Nanobody variants against UDP-4-amino-4,6-dideoxy-N-acetyl-beta-L-altrosamine N-acetyltransferase

The surface that this nanobody covers on UDP-4-amino-4,6-dideoxy-N-acetyl-beta-L-altrosamine N-acetyltransferase combines a beta strand, available for backbone pairing, with helices bearing both nonpolar and charged side chains. In the 126-residue starting design, the CDR1 and CDR2 loops rest on the helices, while CDR3 reaches across them to pair with the strand. All structures and changes in binding described here are computed predictions, not measurements.

Target sequence: MVRRWRNHPEVRRWMYTDHEISVEEHKEFVENLKRDKRNFYYLVCSEGKLIGVIYLNKVDLHNRNAYFGIYANPEEKIHGAGLILERSAISLAFEVAGLHTLKLEVIEDNERATNFYKRMGFVEEGRLREFVFKDGRWKDVIVMGMINPASERAL

Starting nanobody: QVQLVETGGGLVQPGGSLRLSCTASGFTFGISFMNWVRQAPGKGLEWLSGIFGNGNTSYYADSVKGRFTISRDNAKNTLYLQMNSLQPDDTAVYFCAKYKLTLTPGLIIVEPFGYWGQGTQVTVSS

In silico complex, binder last:
Amino acid sequence: MVRRWRNHPEVRRWMYTDHEISVEEHKEFVENLKRDKRNFYYLVCSEGKLIGVIYLNKVDLHNRNAYFGIYANPEEKIHGAGLILERSAISLAFEVAGLHTLKLEVIEDNERATNFYKRMGFVEEGRLREFVFKDGRWKDVIVMGMINPASERAL
Amino acid sequence: QVQLVETGGGLVQPGGSLRLSCTASGFTFGISFMNWVRQAPGKGLEWLSGIFGNGNTSYYADSVKGRFTISRDNAKNTLYLQMNSLQPDDTAVYFCAKYKLTLTPGLIIVEPFGYWGQGTQVTVSS
């Protein structure tokens, strides 16, 4: 299911609230993250603008890896939003969380995203054949990965 | 603590060349997207160029495309800007810059030029 960024429960909560989240709402948010076990979601703001969302999924702190994704704000075309989101996600994963490996998935016909990730240093590592049904046909999902260069030197 | 130190500025004649350096410390340089910006007298900051941590992909403002080349040496924690075919309107203080991320629960605030150095003066004059 494609999720519009404005309709994501966590995004909508912050977008319609200009006050601090109550203690109970914050506590429930933290408990939901614990229940999801290593799924982390962040709203990203820059220069007073809502840029999008980044997330880490299936975070494994023992093997120091995760999947990530980004979702740009579809209602405001912000120049450089993809770069801001990618930079934030990589910094979160490698500098803050100390991960060694980061993975992503992209549908095969999203050549713009695939080329963007290759320029960032992601490499194609696999292909999930006919993994999603979209636009009247079954489509492959490309798996790409990046290794933290600072972590590699420590080995 | 993030430190960025720019060097290599100076006086040059129109059509001349200069190479700027930016030495970085206090963060993981090799994964950081790095930028060059400038500020001409009486003007705001102008973004010039950016480069991914692996050094393979660069972006340029139209005003400098084809004349300036950004590069990096991750072993030396150093960012470079090669400036060719300099013109009088390239006169400015030049800064290297890095994104600043502030994390709070559920929110990241990004300042694209949140860290920058003291700058290096470039003057193009006959």

Residues are numbered sequentially along each chain, without an antibody numbering scheme. Every mutation is in the binder, and each variant is built on and compared with the incumbent, the best design up to that point.

(1) Predicted binding for Phe52Tyr/Ile108Trp is far weaker than for the starting design, which remains the incumbent. Phe52 in CDR2 lies against target Leu83, Phe116, Arg119 and Met120, while Ile108 in CDR3 touches target Tyr42 and forms backbone hydrogen bonds with Leu43 and Cys45. The variant cannot be placed reliably on the target. The added hydroxyl or the bulky indole may fit poorly, but their effects cannot be separated.

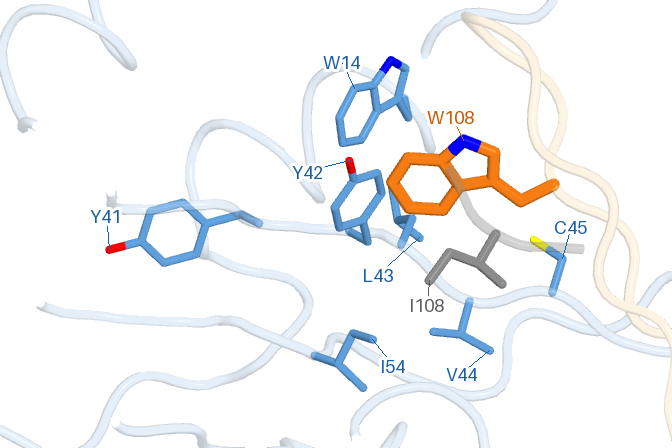
Ile108Trp laid onto the earlier pose near target Tyr42, Leu43 and Cys45, with the old side chain gray, the new one orange and target residues blue. The close-ups each come from a single predicted structure, whose polar contacts are dashed; some don't hold up in repeat predictions, and the text doesn't count them.

(2) With Tyr99Glu, the modelled hold on the target becomes much tighter. The CDR3 tyrosine rests on target Ile84 and Arg87, whereas glutamate forms a salt bridge with Arg87 and a hydrogen bond to Ser88. Complementing the charge on this helix probably explains the gain. Elsewhere, binder Thr28 gains a backbone hydrogen bond to target Glu95, and binder Leu101 leaves Ser88. The mutation is carried forward.

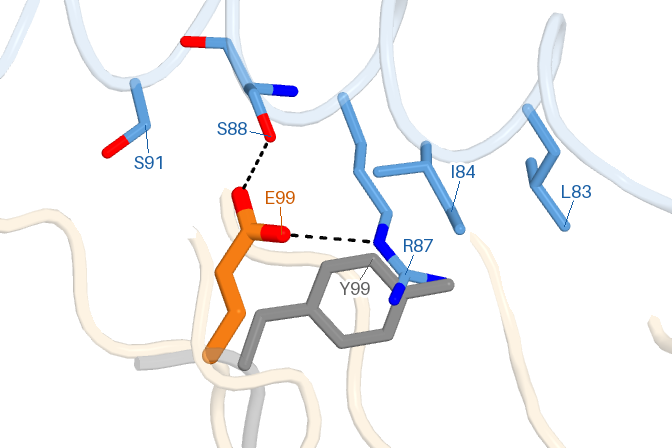
Tyr99Glu beside target Ile84, Arg87 and Ser88.

(3) Phe52Ile is predicted to strengthen binding and joins the incumbent. Of the ring's target partners, now Leu83, Phe116 and Met120, isoleucine keeps only Met120, while binder Leu101 returns to target Ser88. A smaller side chain may let the loops settle better, although the contacts alone do not explain the improvement.

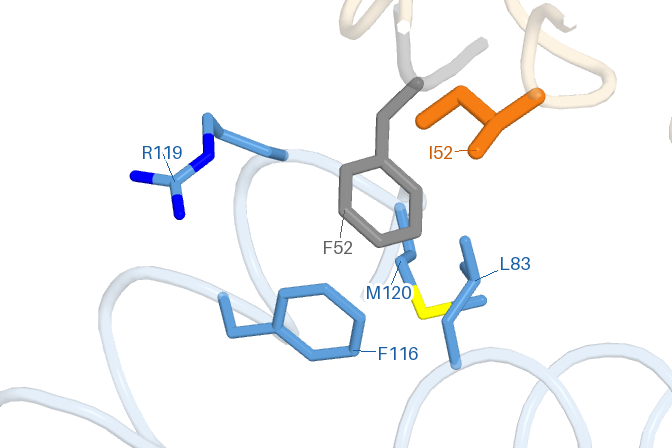
Phe52Ile among target Leu83, Phe116, Arg119 and Met120.

(4) For Thr104Ile, computed affinity is about maintained. Both side chains only graze target Tyr42 from this CDR3 position, so the added hydrophobic surface seems to have little to cover. The incumbent keeps threonine.

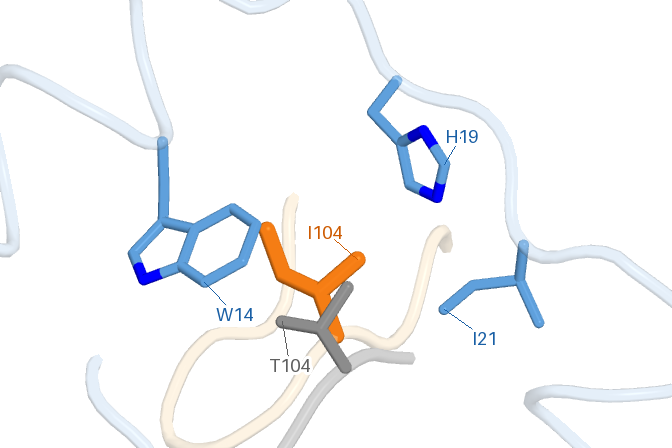
Thr104Ile with target Trp14, His19 and Ile21.

(5) Under Leu101Trp, interaction with the target is expected to be strongly disfavoured. Leucine in CDR3 touches target Ser88, and tryptophan extends along that helix to Ser91 and Leu92. However, the salt bridge from binder Lys98 to target Glu95 disappears, suggesting that the large ring is accommodated at its neighbours' expense. Leucine stays.

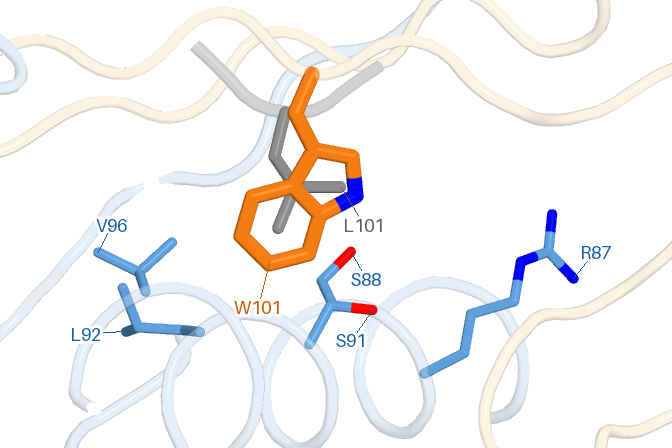
Leu101Trp beside target Ser88, Ser91 and Leu92.

(6) Modelled binding strength for Leu103Val/Gly106Trp is higher than for the incumbent, and both CDR3 mutations are kept. Valine retains target Leu92 and exchanges Phe29 for Tyr42 and Val96, a largely nonpolar patch spanning strand and helix. Tryptophan preserves the backbone hydrogen bond to target Leu43 and also packs against that residue. Either change could improve hydrophobic burial, and this variant does not distinguish them.

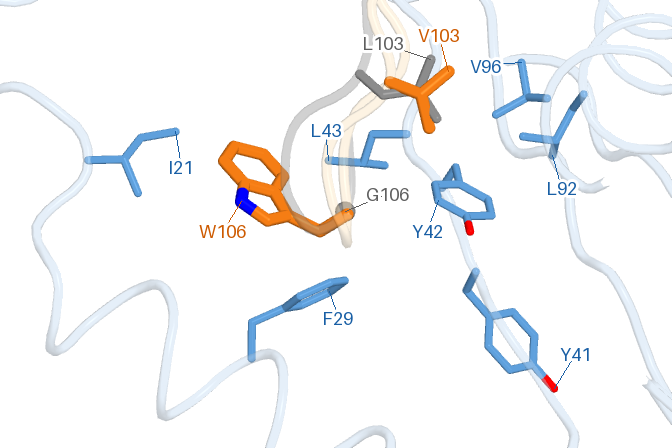
Leu103Val/Gly106Trp near target Tyr42, Leu43, Leu92 and Val96, with the old binder laid onto the new pose.

(7) Thr57Val/Leu107Lys leaves the predicted hold neither appreciably tighter nor looser, and is not adopted. In CDR2, valine replaces a hydrogen bond to target Arg119 with simple packing. In CDR3, lysine keeps leucine's contact with target Cys45 but loses Leu43, its aliphatic stem perhaps serving as a partial substitute.

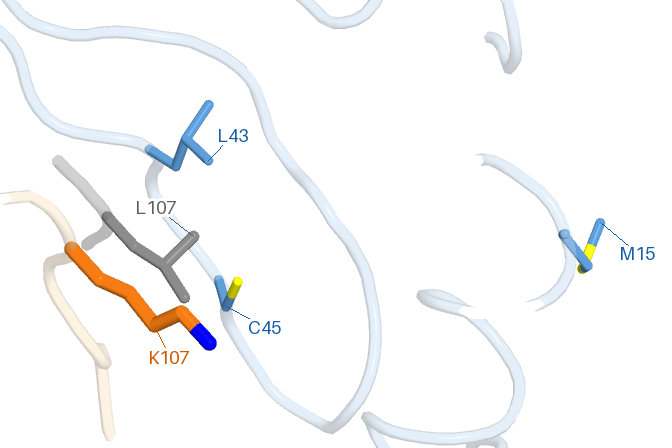
Leu107Lys near target Met15, Leu43 and Cys45.

(8) Leu107Gly makes computed binding weaker. Leucine covers target Leu43 and Cys45, whereas glycine scarcely reaches Tyr42 and Leu43. Binder Asn54, Asn56 and Val103 also lose contacts with target Met120, Arg119 and Leu92, respectively. Since lysine appears tolerated, this position probably needs a side chain to cover the strand or restrain the loop. Leucine is retained.

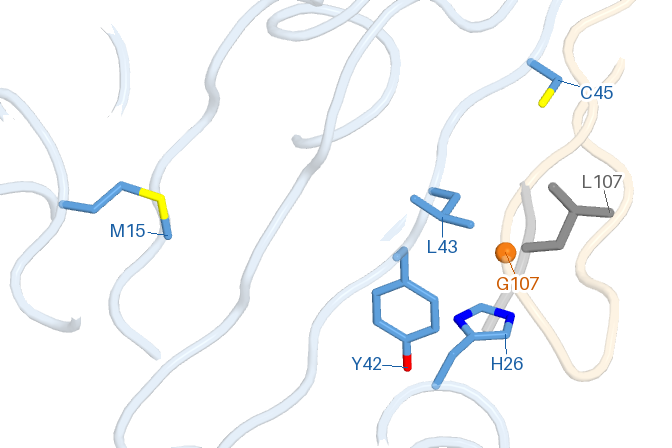
Leu107Gly beside target Tyr42, Leu43 and Cys45.

(9) With Phe33Leu, predicted affinity worsens, and the incumbent stands. The CDR1 ring spans target Leu83 and Arg87, but leucine reaches only Arg87, and binder Asn54 and Asn56 lose contacts with target Met120 and Arg119. A broad aromatic face may suit this helical surface better than a branched chain.

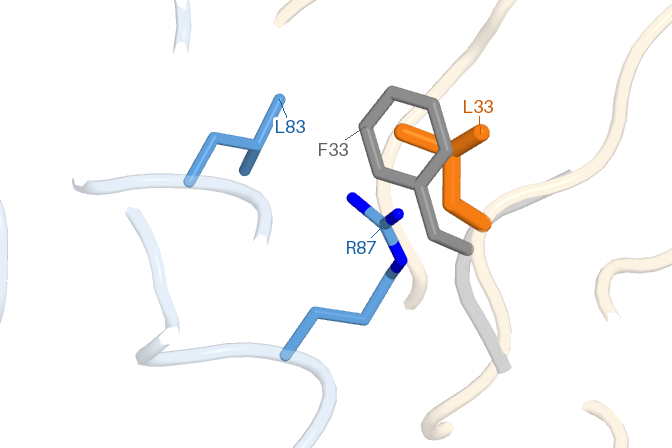
Phe33Leu with target Leu83 and Arg87.

(10) Under Thr28Ser/Trp106Gly, the interaction is expected to be essentially unaffected, and neither mutation is kept. Serine in CDR1 loses contact with target Ala150 and glycine stops packing against target Leu43, but their backbone hydrogen bonds to Glu95 and Leu43 persist. Some CDR2 contacts with target Arg119 and Met120 also lapse. The indole thus looks dispensable, hinting that Leu103Val mattered more in variant 6, though the accompanying serine leaves this uncertain.

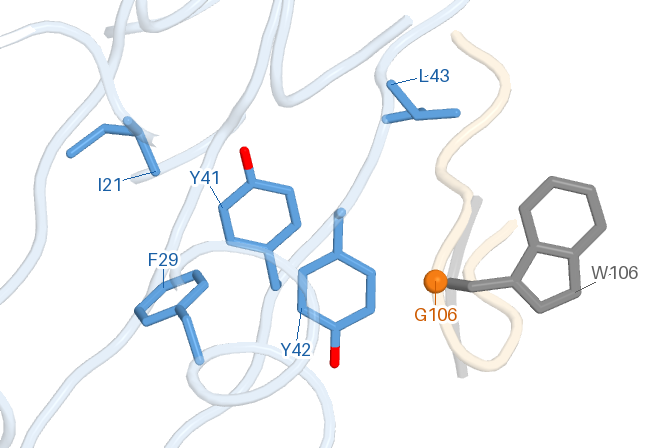
Trp106Gly near target Phe29, Tyr41, Tyr42 and Leu43.

(11) Computed binding strength for Glu99Asp/Glu111Pro is far lower than for the incumbent, which is retained. Aspartate preserves the salt bridge to target Arg87, and neither residue at binder position 111 engages the target consistently. Binder Asn54 loses its grip on target Met120. The shorter acid may strain the bridge, or proline may distort CDR3, but the contacts do not establish a cause.

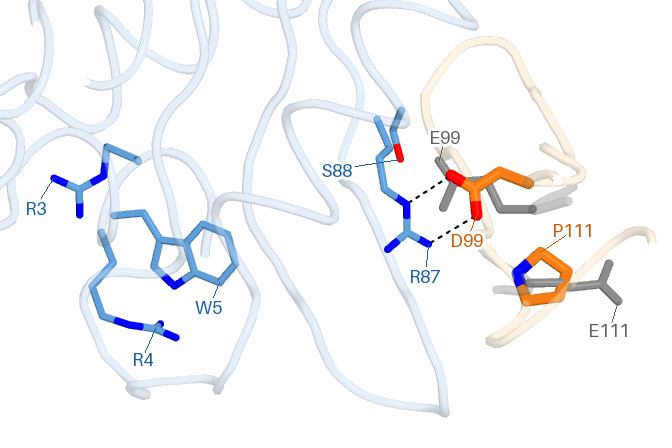
Glu99Asp/Glu111Pro with target Arg3, Arg4, Trp5, Arg87 and Ser88.

(12) Thr104Tyr has little effect on the modelled hold and is set aside. Like threonine and isoleucine, tyrosine merely brushes target Tyr42, consistent with a peripheral position where size and polarity matter little.

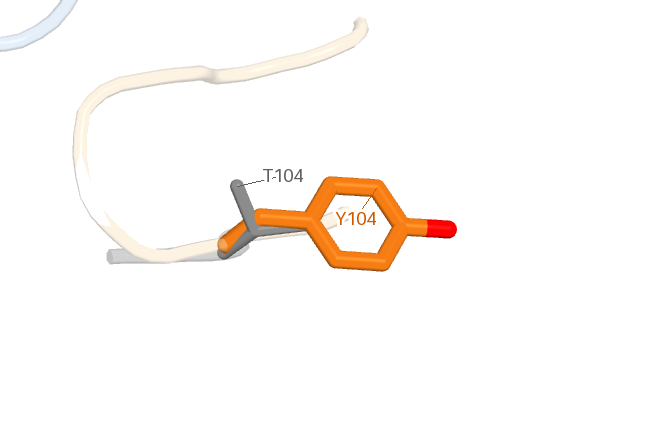
Thr104Tyr, with no target residue near enough to be drawn.

(13) Tyr59Val makes no clear difference to predicted binding. The CDR2 tyrosine leans on target Leu83, which valine hardly reaches. Binder Phe33 also loses Leu83, and binder Asn54 no longer packs against target Met120. These contacts seem to contribute little, so their loss alone is unlikely to explain variant 9. The incumbent is unchanged.

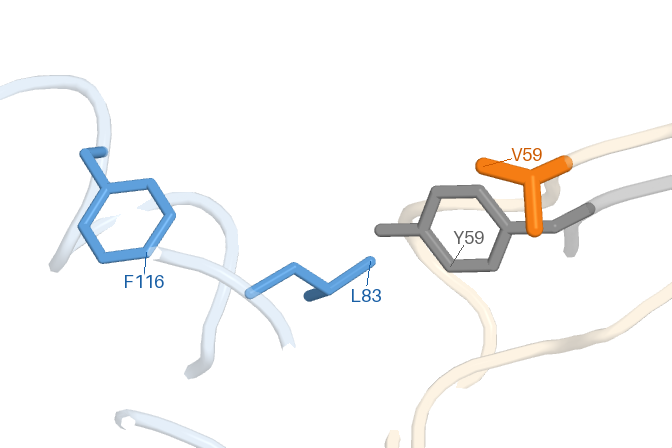
Tyr59Val near target Leu83 and Phe116.

(14) For Ile108Asp, computed affinity worsens sharply. Isoleucine sits among target Tyr42, Val44 and Leu92 while its backbone pairs with Leu43 and Cys45. Aspartate keeps only the Tyr42 contact and the Leu43 bond, and the binder adopts a different pose. Burying a carboxylate in this nonpolar site is probably costly enough to disturb the strand pairing. Isoleucine stays.

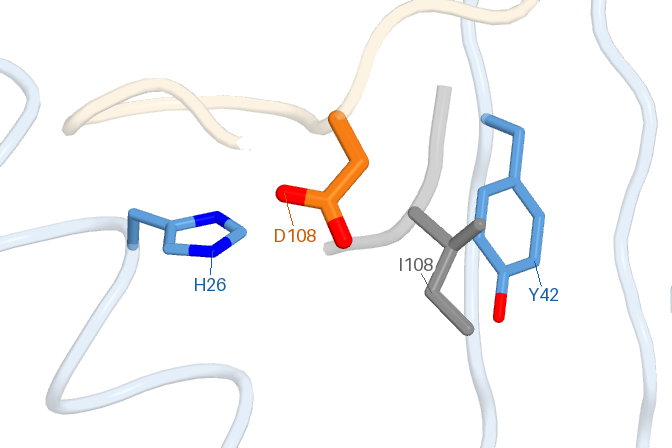
Ile108Asp near target His26 and Tyr42, with the old binder laid onto the new pose.

(15) Under Val110Tyr, the interaction is predicted to be largely unaffected, and valine is kept. This CDR3 position hydrogen-bonds to target Cys45 and Ser46 through its backbone with either side chain, which may explain the tolerance. The ring adds contacts with target Ile84 and Arg87, and binder Ile31 and Thr57 gain hydrogen bonds to target Arg87 and Arg119. Binder Asn54, however, detaches from target Arg119 and Met120, possibly offsetting these gains.

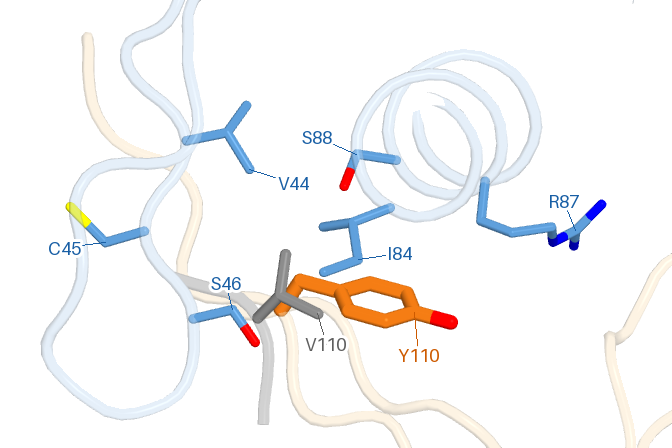
Val110Tyr among target Cys45, Ser46, Ile84 and Arg87.

(16) Modelled binding strength for Thr28Met/Thr57Gln is about level with the incumbent, and the pair is not adopted. Methionine keeps the backbone bond to target Glu95 and the Ala150 contact, and adds packing against Phe94 and Glu95. Glutamine gives up threonine's hydrogen bond to target Arg119, while binder Val110 picks up target Ile84. These changes may cancel, or each may be minor.

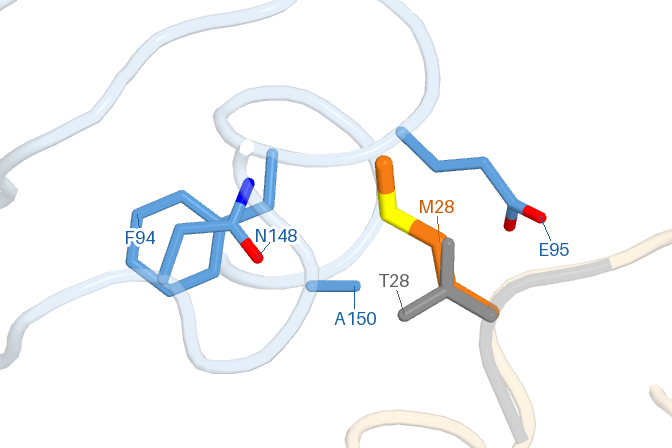
Thr28Met near target Phe94, Glu95 and Ala150, with the old binder laid onto the new pose.

The best design overall is variant 6, which carries Phe52Ile/Tyr99Glu/Leu103Val/Gly106Trp. Its interface is modelled with confidence, and it is predicted to bind far more strongly than the starting design.

Final nanobody: QVQLVETGGGLVQPGGSLRLSCTASGFTFGISFMNWVRQAPGKGLEWLSGIIGNGNTSYYADSVKGRFTISRDNAKNTLYLQMNSLQPDDTAVYFCAKEKLTVTPWLIIVEPFGYWGQGTQVTVSS

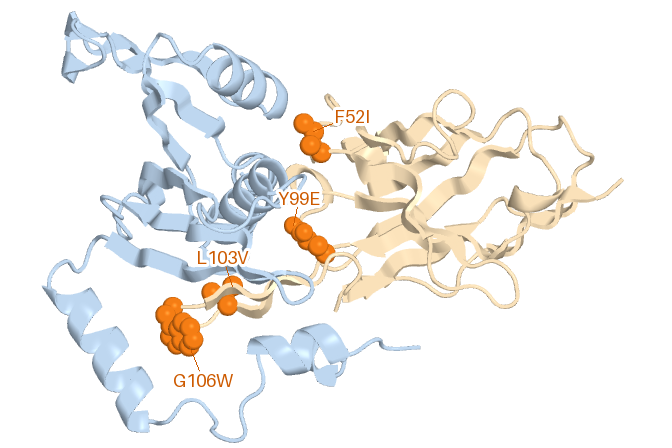
The final complex, with the target pale blue, the binder pale orange and the side chains of Phe52Ile/Tyr99Glu/Leu103Val/Gly106Trp as orange spheres.

The predictions favour a binder whose CDR3 backbone, at positions 106, 108 and 110, pairs with target Leu43 and Cys45. Supporting this pairing are a branched hydrophobic residue at 108 and a substantial side chain at 107, with compact valine probably helpful at 103. Against the helices, the clearest preference is for glutamate at binder position 99, opposite target Arg87. Phenylalanine is preferred to leucine at binder position 33, isoleucine to phenylalanine at 52, and leucine to tryptophan at 101, where moderate size seems to preserve the salt bridge from binder Lys98 to target Glu95.

The predictions also argue against aspartate at 108, glycine at 107, and the combinations Phe52Tyr/Ile108Trp and Glu99Asp/Glu111Pro. Binder positions 28, 57, 59, 104, 106 and 110 appear tolerant of the substitutions tried, some of them tested only in pairs. On this surface, predicted binding follows matched charge, suitable size and intact backbone pairing more closely than it follows added contact.